Designing a minibinder against an Actinoplanes YCII-related domain protein

The target, a YCII-related domain-containing protein or one domain of it: MKYLILARGPWDAHLATEMIDAGVHVAAEGLTGPDLAHGTLATPLVTGFYLIDCPTRSEALAWASRTPDTELRPVEDPGGHEF

The starting binder, a helical protein of 94 residues: SEEEERLVRRYLRLKELLSYLKNGEGSAFDIHRNVINLAERFGPDGEYYVRLMYEAKENSKNEEELRRRMVEALEEFLAFLKERFPDALAHVDQ

Folding the sequences together gives this model.
Amino acid sequence: MKYLILARGPWDAHLATEMIDAGVHVAAEGLTGPDLAHGTLATPLVTGFYLIDCPTRSEALAWASRTPDTELRPVEDPGGHEF
Amino acid sequence: SEEEERLVRRYLRLKELLSYLKNGEGSAFDIHRNVINLAERFGPDGEYYVRLMYEAKENSKNEEELRRRMVEALEEFLAFLKERFPDALAHVDQ
């Protein structure tokens, strides 16, 4: 199942390498910005993200907990659970 | 070396994924993607096992069949890795 981890503290590129070695990595990038901000935004701003594909929610929680100031969001339409 | 340490970590992760399959933990579909992602990191040495994983899904009619076929393929992959990298993996299962 896919999960999005939003980092709001220093973005940790080394964590992405660990995710690759565990086979859960889909994408990870540090972010700058924003170029545009509309509405009421939570602070501190997002500094990077990790998109992961984990066998269990417990593992996804563990990954999100490896760095401070993260938010874990399951992906609404994960796909791939059919024959 | 760094390469050997990475190899050991990936081997141990594959064993953990095999444990999930055998224990009924997690979705077989999620484990399937994770195994393929790891197998791809072995380059040519993993290509056959990536194929076996795709065949396991193609030939399965339900999750129970998929788990069983994946267990067989993953056990074969782990045995191959021990044979392919005997010095790095000689004592990992002790």

The site on the target combined acidic side chains (D21, D53, E59), small residues with accessible backbone (A22, G23), a loop proline (P55) and a tail ending in F83. Binder helix 1 faced target D21 and E59, helix 2 crossed target G23, D53 and P55, and helices 2 and 4 both met the tail.

All structures and binding outcomes here were computed predictions, not measurements. Each design carried replacements in the binder and was compared with the template, meaning the best design up to that point.

The first design combined N34D and R41M in helix 2 and was a poorer predicted binder. N34 had hydrogen-bonded to the backbone of target D53, and R41 had rested against target I20. The variant could not be placed reliably. Adding a negative charge and removing a positive one plausibly suited this acidic site badly, though neither replacement could be blamed alone.

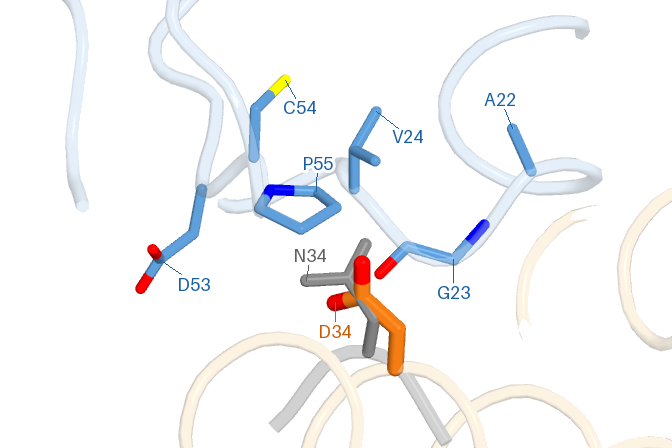
N34D near target A22, G23, V24 and D53 to P55, with the old side chain gray, the new one orange and target residues blue. These views use one predicted model apiece and draw its polar contacts as dashes; the text goes by what most predictions agree on, which may be fewer bonds.

With S27A in the loop before helix 2 and F29Y in that helix, predicted binding was unchanged. Position 27 only grazed the target either way. Tyrosine kept the phenylalanine's packing against target H81 and F83 but lost E82, and its extra hydroxyl brought no evident advantage.

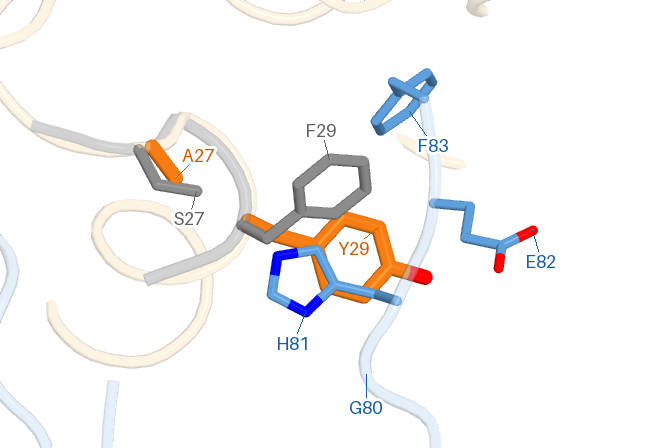
F29Y and S27A, with target G80 to F83.

K61M, in the loop before helix 4, was predicted to be neutral. Lysine and methionine each only brushed target F83, so a more hydrophobic side chain probably had little surface to bury.

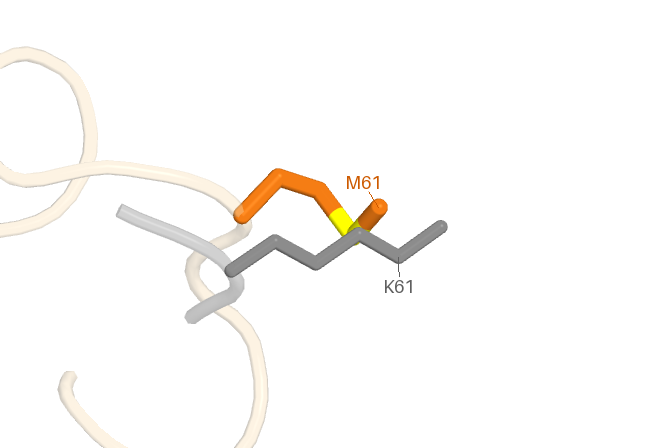
K61M, with no target residue close enough to be drawn.

R6H, in helix 1, improved the modelled interface and became part of the template. Arginine had made only glancing contact with target D21, whereas histidine lay against it and formed a hydrogen bond. Binder R9 also gained packing against that aspartate, and binder N34 engaged target G23. The compact ring apparently fitted this spot better than a long, flexible arginine, despite arginine's complementary charge.

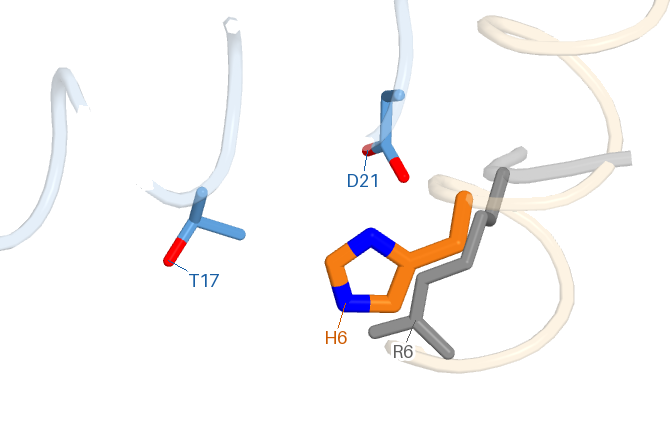
R6H beside target T17 and D21.

Making R9A and R13N together in helix 1 reduced predicted binding. Alanine still touched target D21 but could not keep the salt bridge. Asparagine stayed against target A22, but its backbone hydrogen bond went to target D21 instead of A22, and the salt bridge to target E59 disappeared. The lost charge pairing was a likely cause.

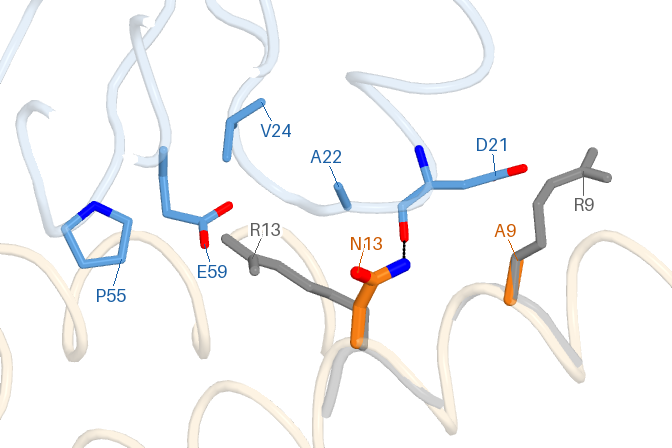
R13N and R9A, with target D21, A22, V24, P55 and E59.

F29N, in helix 2, left predicted binding about where it was. Asparagine retained contact with target E82 while giving up H81 and F83, and binder K57 gained a salt bridge to target E82. Either that compensated, or the aromatic ring had contributed little.

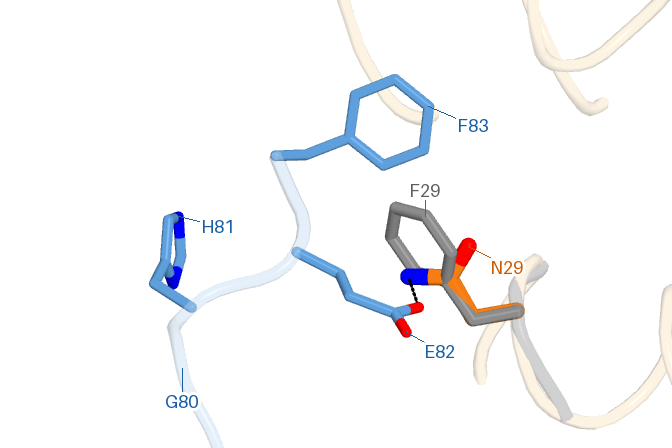
F29N beside target G80 to F83.

R13N on its own was predicted to be strongly deleterious. No dependable bound arrangement emerged. Arginine had reached both the backbone of target A22 and the carboxylate of target E59, a job for which asparagine was probably too short and lacked the charge. The contacts did not explain why it fared worse alone than alongside R9A.

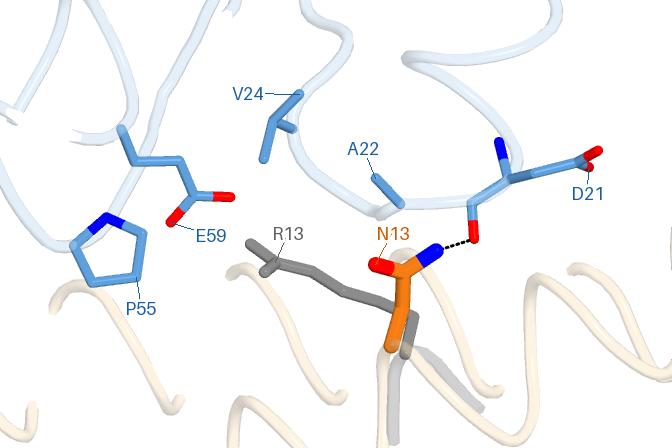
R13N, with target D21, A22, V24, P55 and E59.

After E63Q in helix 4, the modelled interface was neither better nor worse. Glutamate and glutamine both lay against target F83. The two are nearly the same size, so this contact seemed to rely on the body of the side chain and to be indifferent to its charge.

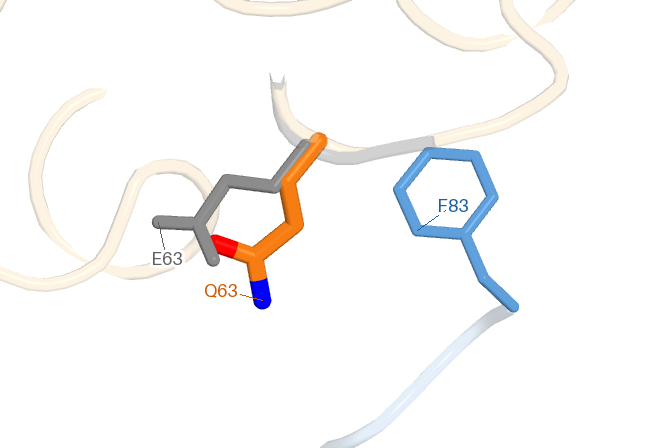
E63Q beside target F83.

The next design, E16Y in helix 1 with N34Q in helix 2, was a much poorer predicted binder, and its position on the target was uncertain. E16 had sat near the like charge of target E59, so removing it might have seemed harmless. N34, however, had hydrogen-bonded to the backbone of target G23 and D53. Glutamine's extra methylene may have spoiled that geometry, or the bulky tyrosine may have interfered.

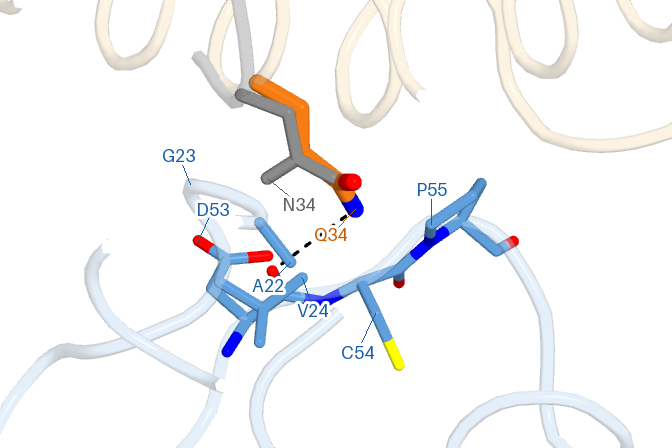
N34Q near target A22, G23, V24 and D53 to P55.

I31Q, in helix 2, was predicted to weaken binding greatly. Isoleucine had rested against the ring of target P55, and with glutamine no convincing complex formed. Proline offers a nonpolar face, so a polar amide there would probably shed water without gaining a hydrogen-bond partner.

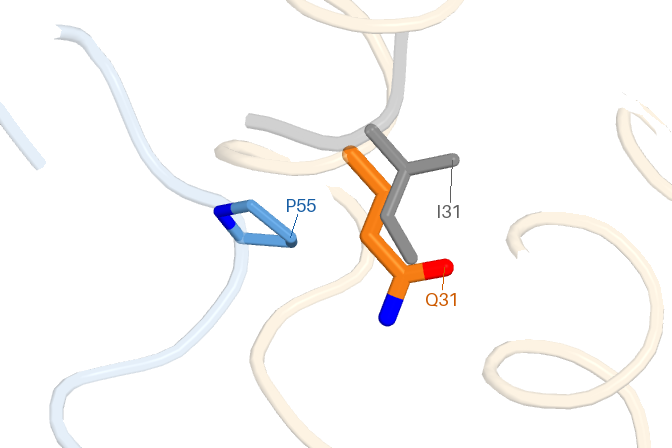
I31Q beside target P55.

L17I, in helix 1, made no appreciable difference to predicted binding. Leucine had just skimmed target P55, and isoleucine had no lasting contact. Neighbouring interactions shifted, with binder N34 gaining a hydrogen bond to the backbone of target A22 and losing packing against G23, to no net effect.

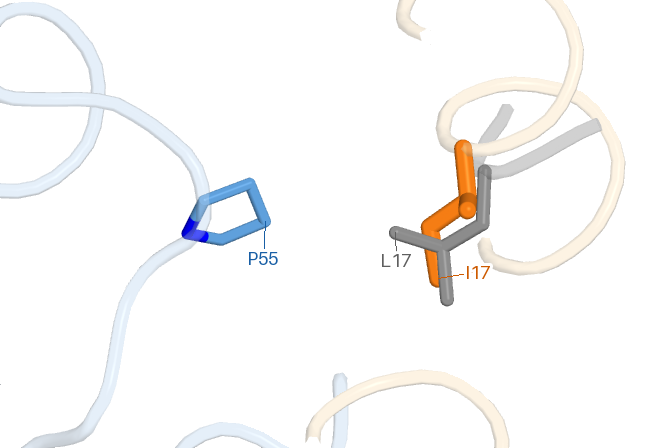
L17I near target P55.

With R13V in helix 1, the modelled interface deteriorated sharply. The variant found no reliable placement. Short, branched and nonpolar, valine could supply neither arginine's hydrogen bond to target A22 nor its salt bridge to target E59, suggesting that hydrophobic contact alone was not enough here.

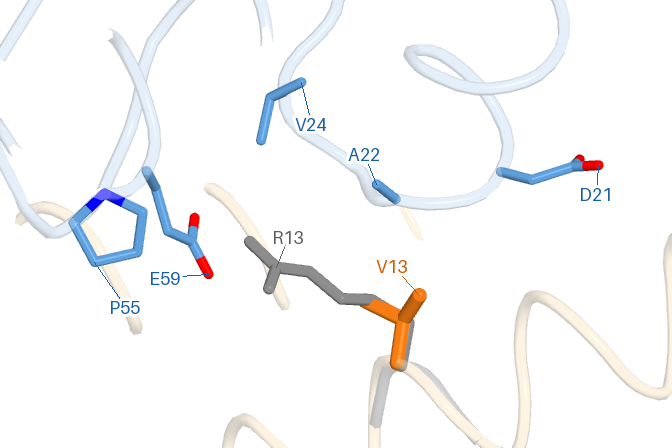
R13V laid onto the template's pose, with target D21, A22, V24, P55 and E59.

The charge reversal R68E, in helix 4, was predicted to be neutral. Neither side chain made a persistent contact with the target, which probably explained why an extra acid was tolerated here. Elsewhere, binder R9 lost its packing against target D21 at no apparent cost.

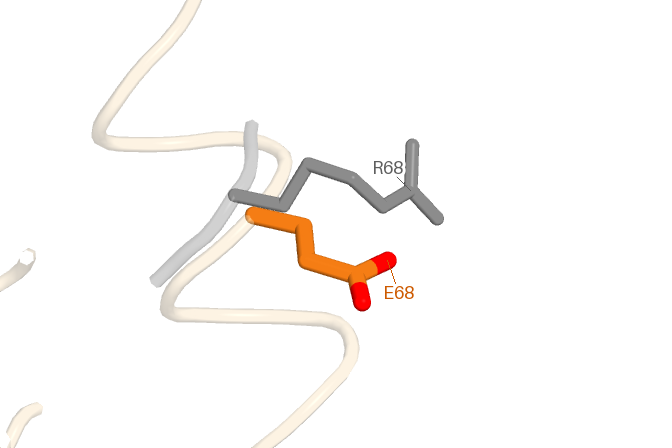
R68E, with no target residue near enough to be shown.

L38I in helix 2 together with V92A in helix 5 gave a much better predicted binder, and both joined H6 in the template. Leucine had covered target D21, A22 and G23, while isoleucine met only A22 and G23. Position 92 had no stable target contact before or after. Binder R9 picked up target E18, while binder Y20 and S60 lost packing against target E59 and F83, respectively. Isoleucine branches closer to the backbone and may have sat more snugly on the two small target residues. Still, the contacts did not account for so large a gain, and an indirect effect of V92A could not be excluded.

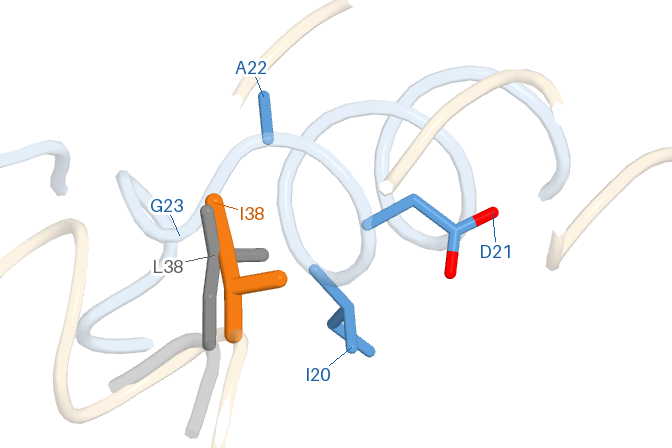
L38I beside target I20 to G23.

When H6Y in helix 1 was paired with G26L in the loop before helix 2, predicted binding was greatly reduced. Tyrosine lost histidine's hydrogen bond to target D21 and hardly met that residue. Leucine pressed against target P55 and T56, which glycine had only grazed, but binder Y20 lost its packing against P55, and binder R9 and F29 lost theirs against target E18 and H81. The missing hydrogen bond could have been responsible, as could a bulky residue in a loop that needed glycine's small size or flexibility.

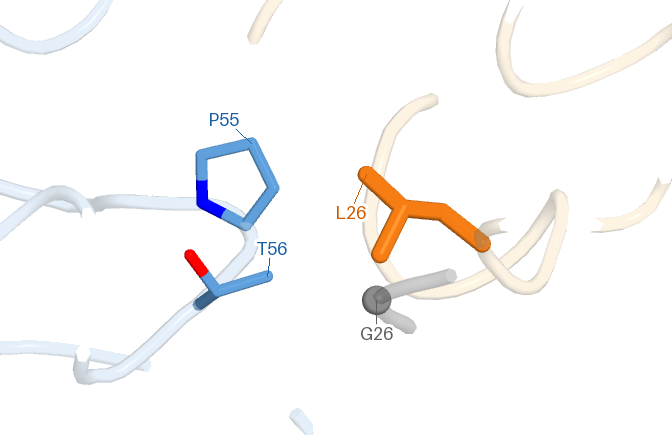
G26L beside target P55 and T56.

D30S, in helix 2, was predicted to strengthen binding and was carried into the template. Aspartate had hydrogen-bonded to the backbone of target M1, but had also held a negative charge close to target D53. Serine kept the bond to M1 and added others to the D53 side chain and the backbone of target C54, while giving up packing against C54 and P55. The likely benefit was that a small, neutral hydroxyl turned a repulsive neighbour into a hydrogen-bond partner.

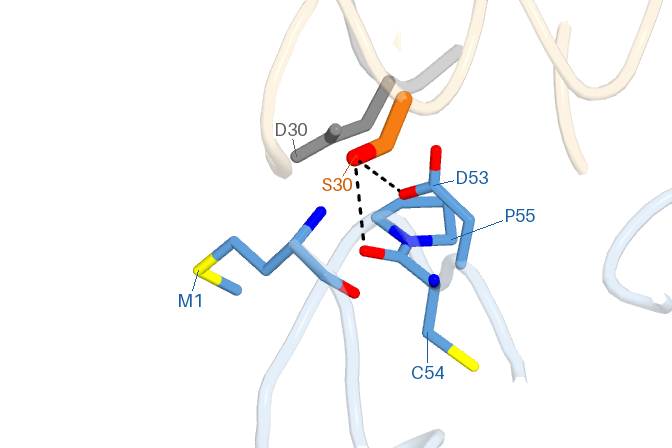
D30S with target M1, D53, C54 and P55.

A design carrying Y20I in helix 1 and G26V in the following loop was a far poorer predicted binder. Tyrosine had lain against target P55 and hydrogen-bonded to target E59, and isoleucine did neither. Valine, like glycine, only skirted target P55 and T56. The backbone hydrogen bond between binder S27 and target P55 also vanished, along with the bonds from binder S30 to target M1 and D53. Losing tyrosine's reach and distorting the loop were both plausible causes. Both designs that replaced G26 fared badly, but each carried a second replacement.

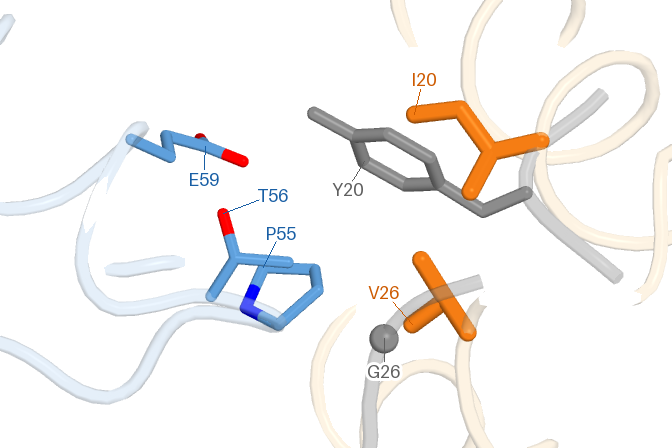
Y20I and G26V, with target P55, T56 and E59.

Predicted binding was essentially unchanged by R9K in helix 1 with N62H in the loop before helix 4. Lysine kept the positive charge but lost the salt bridge to target D21, and position 62 stayed at the fringe of target F83. That salt bridge appeared dispensable, perhaps because binder H6 and R10 still held the same aspartate.

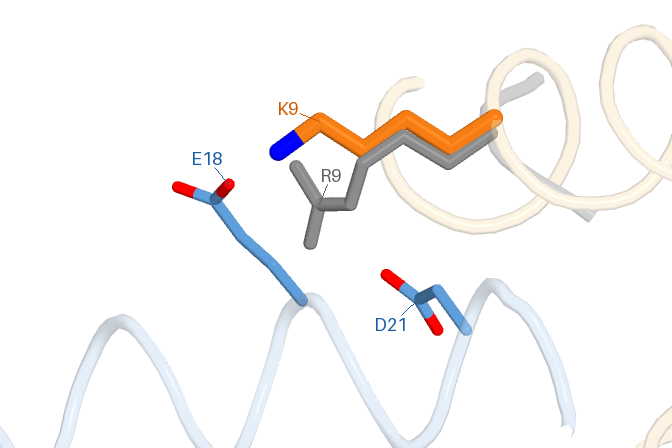
R9K near target E18 and D21.

Combining R13M in helix 1 with L66V in helix 4 made the modelled interface deteriorate markedly. Methionine preserved packing against target A22 but made neither the hydrogen bond to its backbone nor the salt bridge to target E59. Valine still met target F83, as leucine had, and new contacts from binder A28 and K57 to that ring did not offset the loss. Given the other results at position 13, the missing arginine was the likelier cause, although L66V was never tested alone.

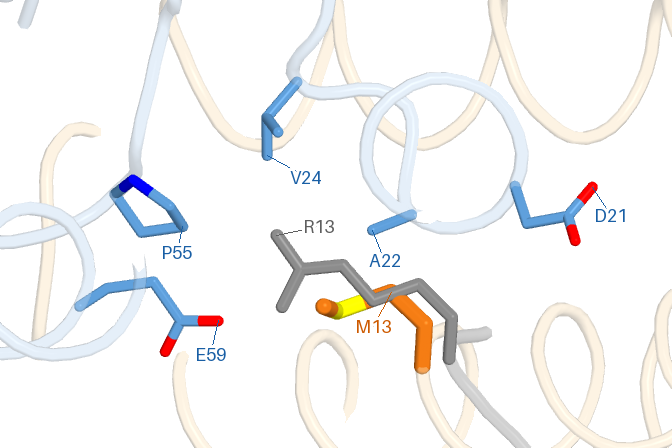
R13M, with target D21, A22, V24, P55 and E59.

The best design overall carried R6H, D30S, L38I and V92A. It was a much better predicted binder than the starting design, and its interface was modelled with confidence.

Its sequence: SEEEEHLVRRYLRLKELLSYLKNGEGSAFSIHRNVINIAERFGPDGEYYVRLMYEAKENSKNEEELRRRMVEALEEFLAFLKERFPDALAHADQ

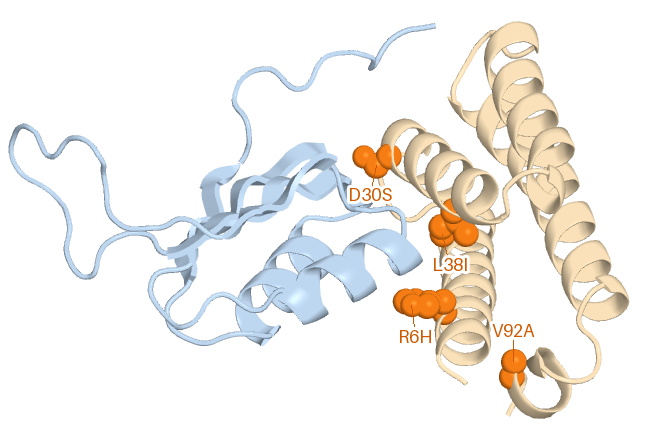
The final complex, with the target pale blue, the binder pale orange and the side chains changed by R6H, D30S, L38I and V92A as orange spheres.

For this target, the predictions favored a binder whose first two helices matched the acidic side chains and exposed backbone with well-placed hydrogen-bond donors. On helix 1, the clearest preference was for arginine at position 13, spanning target A22 and E59. Every design with asparagine, valine or methionine there lost predicted binding. Target D21 was best served by histidine at position 6, alongside the salt bridge from R10, which was never varied, while position 9 tolerated lysine. Tyrosine at 20 offered both a ring for target P55 and a hydroxyl for target E59.

On helix 2, the predictions favored a small, neutral hydrogen-bonding residue at 30 and a hydrophobic one at 31, against target P55. Asparagine at 34 for the target backbone, isoleucine at 38 over target A22 and G23, and glycine at loop position 26 also belonged to the favored pattern, though the evidence for these, as for Y20, came from paired replacements. Positions 29 and 61 to 63, around the target's tail, accepted changes without gaining from them. The things to avoid, by these predictions, were an acid next to target D53, a polar side chain at 31, the loss of R13 and, more tentatively, added bulk at 26 or 34.